Biochemist: What are the two sequences?

Structural biologist: The target is the P2 subunit of Pseudomonas phenol 2-monooxygenase: MSLVFIVLQDNDNARYLVEGIVEDNPQAKVLHQPALIRIEAENRLEIRRDTMEEKFGRTWDVQEMLVDVITIGGNVDEDEERFVLEWKN

The starting binder is a nanobody, numbered sequentially rather than by an antibody scheme: QVQLQESGGGLVQPGGSLRLSCAASGSGIKIMSAGWYRQAPGKQREPVAISLTETYSLYAEPVKGRFTISRDNAQNKVYLQMNSLKPEDTAVYYCWLFNENTEEVSWGQGTQVTVSS

The two are predicted to dock like this:
């Protein structure tokens, strides 16, 4: 089992991130904890620029996750359109 | 349990460089992610840079291309190389880390960076 995850600060901006992540990863589980939001999925979790631009209503860049992200579990594979978490063998 | 101590701050002229260091001490430290925040007088604390993995980092727009975060997991240290410093970079800089073993964030006490002629 290869569980990947992202942990976010629980603030207003993070809610847009959560909505976009859940839309593109319908099997992901969202766990709310005090001050934290954890989103986890088996094998793969994908964050897409076009989905995020729709949620934020403006241009959006992966660097903006800096505001909300605390940690991740998985190897990062990123291009202009998406940010992907997967464990690589 | 984990204590963080920043160093390397000080007074520097515009265009200058500084390297901040953050030393983590305590038992059971395994850095999963680490980063830097800063707080200028009268402003809210803001993120500067995050090392999310040993090879992947994120930067705030005002510091992209000028600042580089790095870390030494074996020595439990986090660094921030700051180049081309500007007066608007003047702030107290705080390091933090997320410890995999405790799943907790720890914060340092801060180090002052002043960019002024």

Biochemist: Where do they meet?

Structural biologist: Mainly along the target's helical Q63 to V67 and the strand carrying I70 to I72. Binder CDR1 touches F5, I70 and T71, CDR2 spreads from Q63 to F83, and CDR3 covers I70 and T71. All structures and binding outcomes here are computed, and none is measured.

Biochemist: The first candidate has G to S at position 28, M to G at 32 and T to N at 53. How does it fare?

Structural biologist: It ranks far worse than the start, and docks differently. G32 loses methionine's packing on target F5 and T71, N53 leaves target I72, and position 28 still makes no lasting contact.

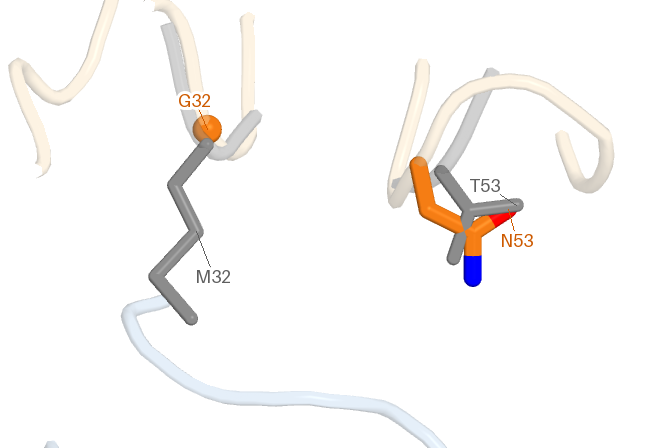
M to G at 32 and T to N at 53, old binder overlaid on the new pose, with old side chains gray, new ones orange and no target residue (blue elsewhere) near enough to draw. Only one of the repeated predictions is pictured each time, with dashes for its possible hydrogen bonds; the discussion ignores those that don't recur across predictions.

Biochemist: What about S to I at position 33, in CDR1?

Structural biologist: Far worse, with no reliable pose. Serine hydrogen-bonds to target T71 and the I70 backbone, which bulkier isoleucine has no hydroxyl to do.

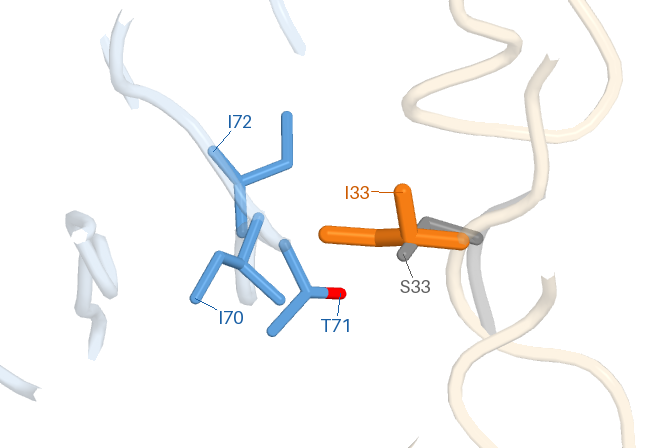
S to I at 33, overlaid on the earlier pose by target I70, T71 and I72.

Biochemist: And S to T at 33, Y to Q at 56 and Y to F at 59?

Structural biologist: That ranks far worse, in another pose. T33 moves to target I72. Q56 only grazes target E78, where tyrosine hydrogen-bonds and also packs against V76 and F83. Position 59 loses its backbone bond to target Q63.

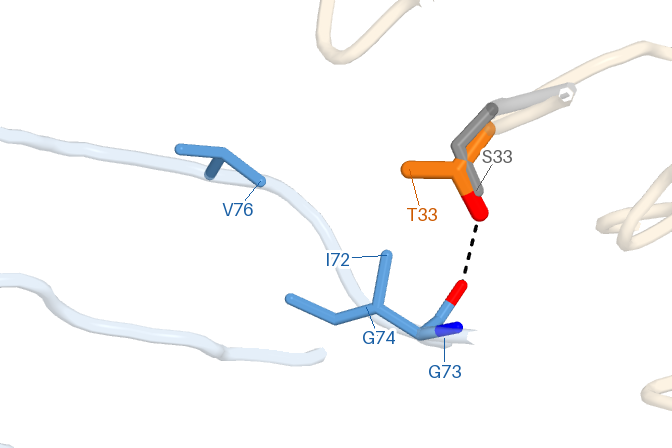
S to T at 33 near target I72 and G74, old binder overlaid on the new pose.

Biochemist: I to V at 29, E to G at 100 and V to I at 105?

Structural biologist: This ranks better and becomes the current lead. In CDR3, I105 rests against target I70, which the shorter valine only brushes. That may help, though the other two mutations, which make no stable contact, could contribute.

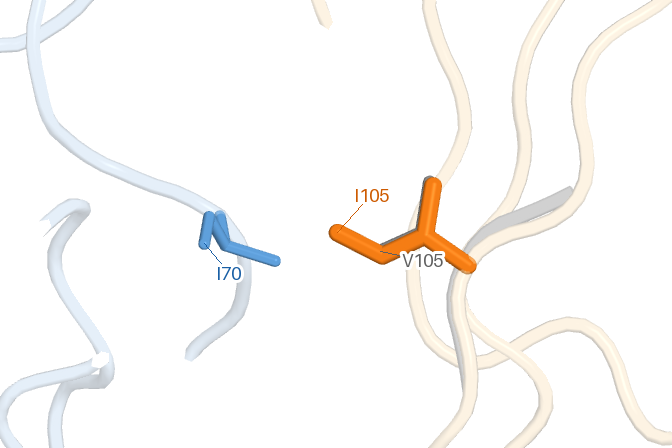
V to I at 105 beside target I70.

Biochemist: S to R at 33, Y to T at 59 and I to V at 105?

Structural biologist: It ranks far worse, and no pose is trustworthy. Arginine may crowd serine's spot against target I70 and T71, but the mutations cannot be separated.

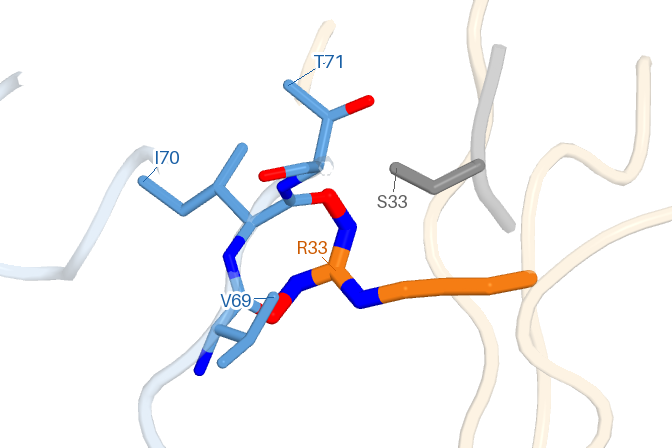
S to R at 33 by target V69, I70 and T71.

Biochemist: I to K at position 50 alone, in CDR2?

Structural biologist: The ranking is about level, so the current lead stays. Isoleucine packs against target L66, V69 and I70; lysine keeps L66 and hydrogen-bonds to the L66 and V69 backbone. Binder Y37 loses its bond to Q9, and L52 its contact with T71, so gains and losses seem to cancel.

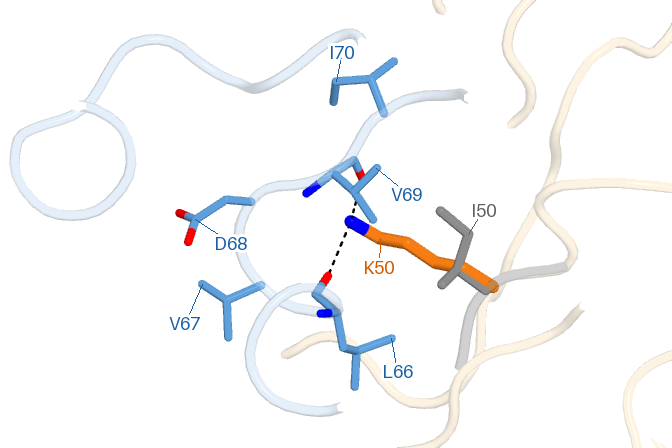
I to K at 50 among target L66, V69 and I70.

Biochemist: And I to K at 50 with S to T at 33 and T to N at 53?

Structural biologist: Together they rank better, and all three enter the current lead. K50 makes the same trade. T33 gives up the bond to target I70's backbone but packs on I70 and still bonds to T71. N53 swaps packing on target I72 for a hydrogen bond to the G74 backbone. Since lysine alone is neutral, the gain presumably needs at least one companion.

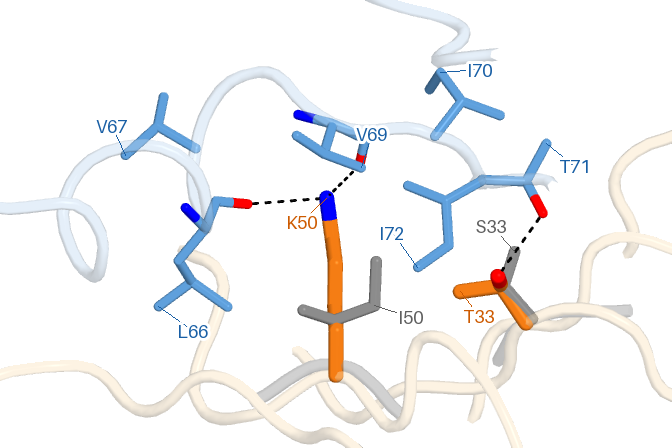
S to T at 33 and I to K at 50, along target L66 to I72.

Biochemist: T to I at 33, L to Q at 52 and L to M at 58?

Structural biologist: Far worse, without a dependable pose. Position 33 loses its hydroxyl again, and polar glutamine replaces a leucine lying against target V69 and I72. Either could be costly, leaving methionine's effect unknown.

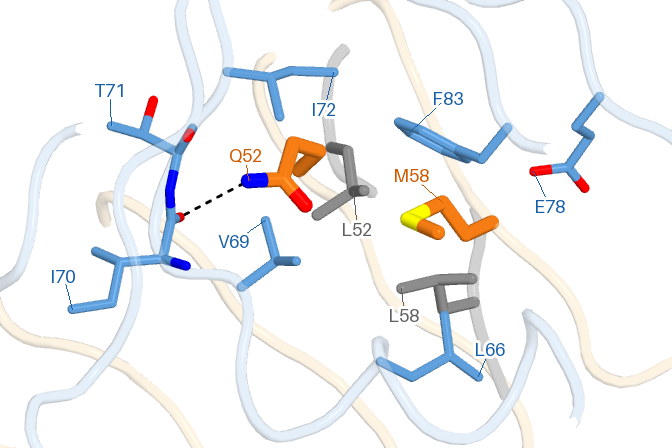
L to Q at 52 and L to M at 58, near target L66, V69 and I72.

Biochemist: T to Q at 33, N to H at 53 and L to R at 58?

Structural biologist: This also ranks far worse, and its placement is uncertain. Glutamine may be too long beside target T71, and arginine brings charge where leucine covers target Q63, M65 and L66.

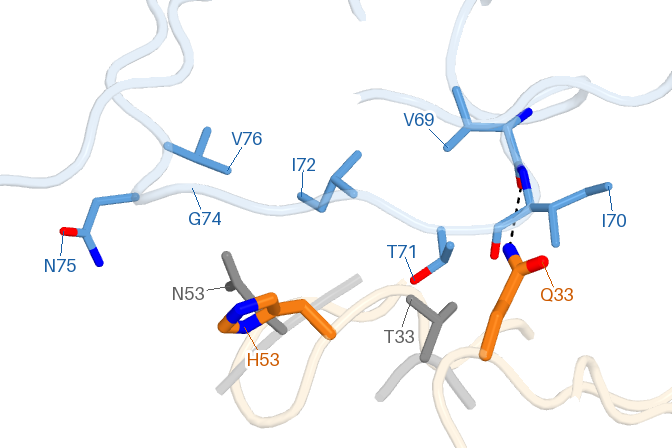
T to Q at 33 and N to H at 53, near target T71, I72 and G74.

Biochemist: Just Y to R at 56?

Structural biologist: It ranks far worse. Arginine forms a salt bridge with target E78 and a hydrogen bond to Q63, but drops the ring's packing on V76, E78 and F83. Binder P47 and K50 also stop packing on the helix. Even with another new salt bridge, binder E103 to target R38, charge pairing apparently cannot replace that packing.

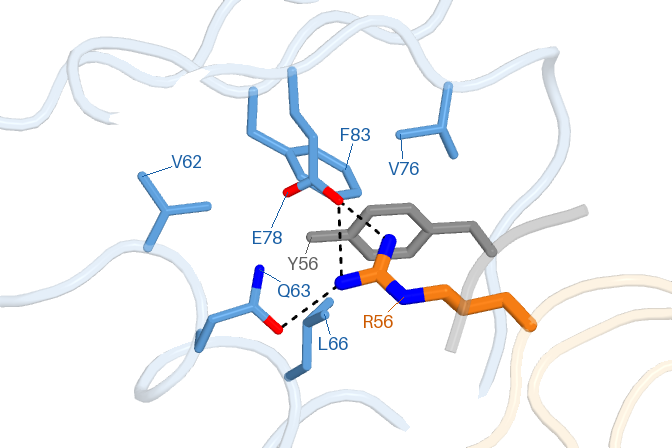
Y to R at 56 among target Q63, V76, E78 and F83.

Biochemist: L to G at 52, N to Q at 53 and L to R at 58?

Structural biologist: The candidate ranks far worse and finds no convincing pose. Removing both leucines plausibly uncovers the target's hydrophobic L66, V69 and I72.

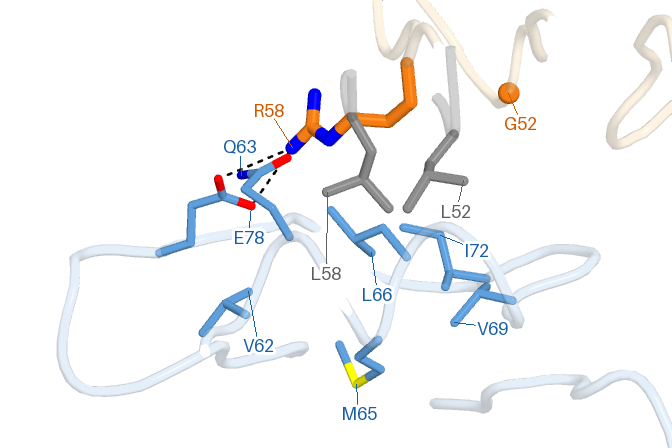
L to R at 58 and L to G at 52, near target L66, V69 and I72.

Biochemist: N to T at 53, Y to F at 56 and S to T at 57?

Structural biologist: Worse, though less severely. F56 keeps the ring contacts but cannot hydrogen-bond to target E78. T53 returns to target I72, giving up the G74 bond, while position 57 still just skims Q63. Either missing bond could matter.

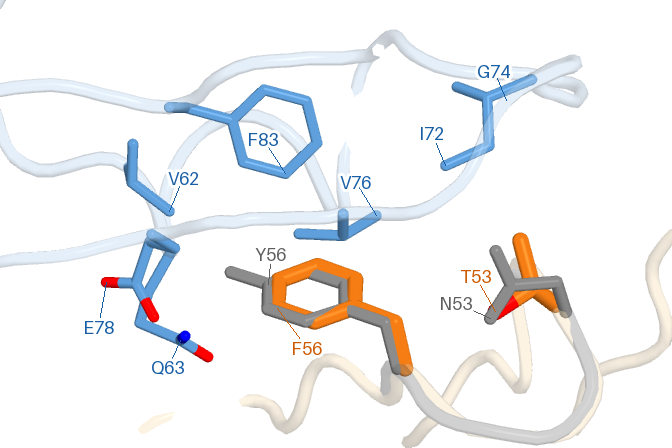
Y to F at 56 and N to T at 53, near target I72, G74 and E78.

Biochemist: K to S at 30, M to N at 32 and L to H at 52?

Structural biologist: That ranks far worse. The shorter N32 leaves target F5 and hardly reaches T71, H52 trades V69 for T71, and binder Y59 loses its bond to Q63. Position 30 stays off the interface, so reduced hydrophobic contact is a plausible cause.

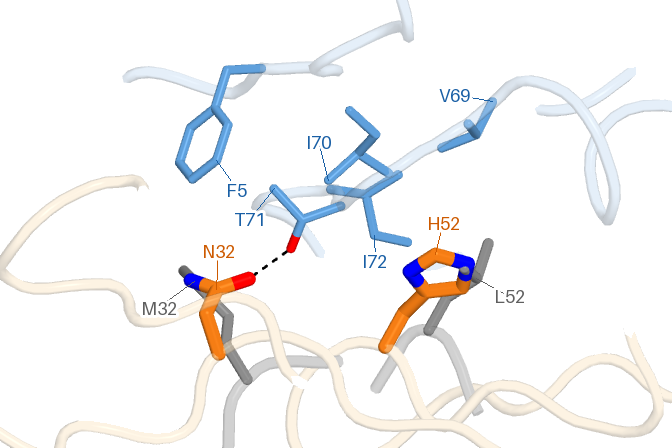
L to H at 52 and M to N at 32, near target F5, V69 and T71.

Biochemist: Y to L at 56, Y to F at 59 and F to Y at 98?

Structural biologist: Far worse, and the binder shifts. Y98 adds contact with target V7, but L56 only grazes L66 and V76, F59 loses Q63, and binder P47 leaves the helix. Losing the ring at 56 is again a suspect.

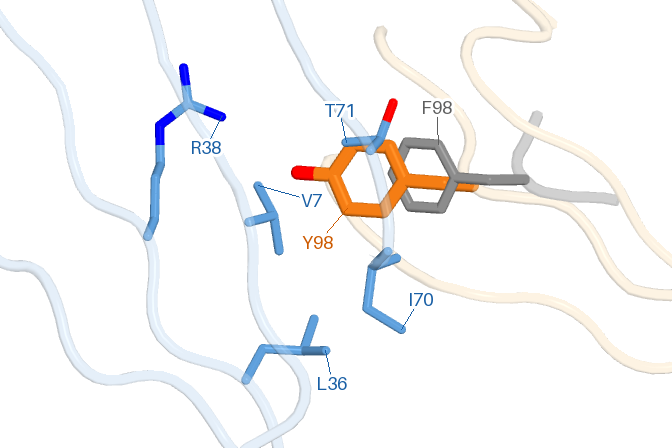
F to Y at 98 by target V7, I70 and T71.

Biochemist: K to F at 50?

Structural biologist: Alone, it ranks far worse. Phenylalanine loses lysine's backbone bonds and holds no lasting contact. The pose shifts, and binder T33 no longer packs on target I70 and T71. Since isoleucine is tolerated here, the ring's shape is a likelier problem than its hydrophobicity.

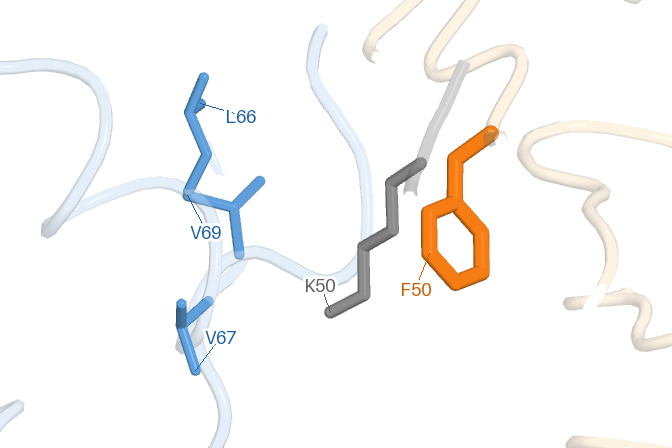
K to F at 50 by target L66, V67 and V69.

Biochemist: G to S at 28, T to N at 33 and K to I at 50?

Structural biologist: This ranks far worse, with a displaced pose. N33 leaves target I70 and T71 for I72 and G74, I50 touches only V69, and binder M32 loses F5. Asparagine may pull the loop out of register, though it is not isolated.

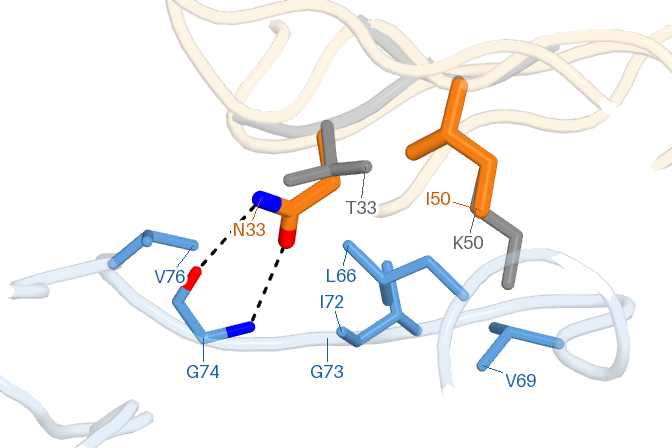
T to N at 33 and K to I at 50 near target V69, I72 and G74, old binder overlaid on the new pose.

Biochemist: M to K at 32?

Structural biologist: It ranks better and becomes the current lead. Lysine keeps methionine's contact with target F5 and exchanges packing on T71 for a hydrogen bond to the I72 backbone. A long chain with a polar tip seems to serve both needs.

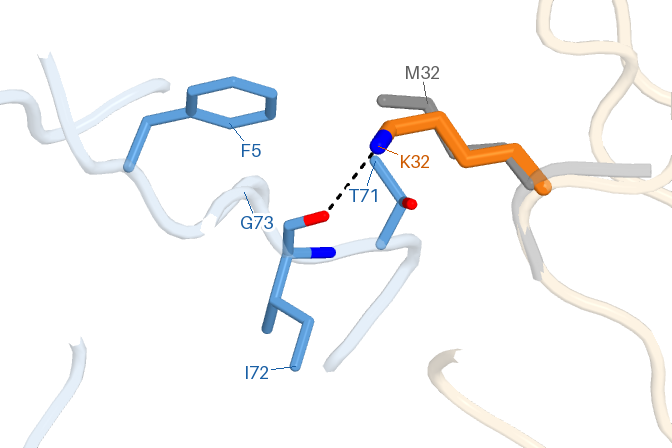
M to K at 32 among target F5, T71 and I72.

Biochemist: Which design is best overall?

Structural biologist: That one, which ranks far better than the start and has a confidently predicted interface. It carries V29, K32, T33, K50, N53, G100 and I105: QVQLQESGGGLVQPGGSLRLSCAASGSGVKIKTAGWYRQAPGKQREPVAKSLNETYSLYAEPVKGRFTISRDNAQNKVYLQMNSLKPEDTAVYYCWLFNGNTEEISWGQGTQVTVSS

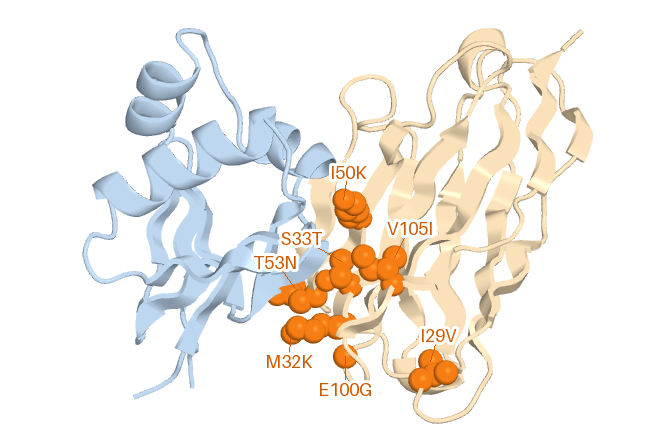
The final complex, target pale blue and binder pale orange, with side chains changed from the start as orange spheres.

Biochemist: So what does this target want?

Structural biologist: The predictions favor hydrophobic cover combined with hydrogen bonds to exposed target backbone. On the binder, that means a small hydroxyl residue at 33 against T71, and tyrosine at 56 over V76, E78 and F83. Lysine suits 32, reaching both F5 and I72, and lysine or isoleucine suits 50, beside L66 and V69.

With less direct evidence, they favor N53 by G74, leucines at 52 and 58, and W96, F98 and I105 around I70. They disfavor larger residues at 33, a ring at 50 and trading the ring at 56 for charge, and probably also shortening 32 or making either leucine polar.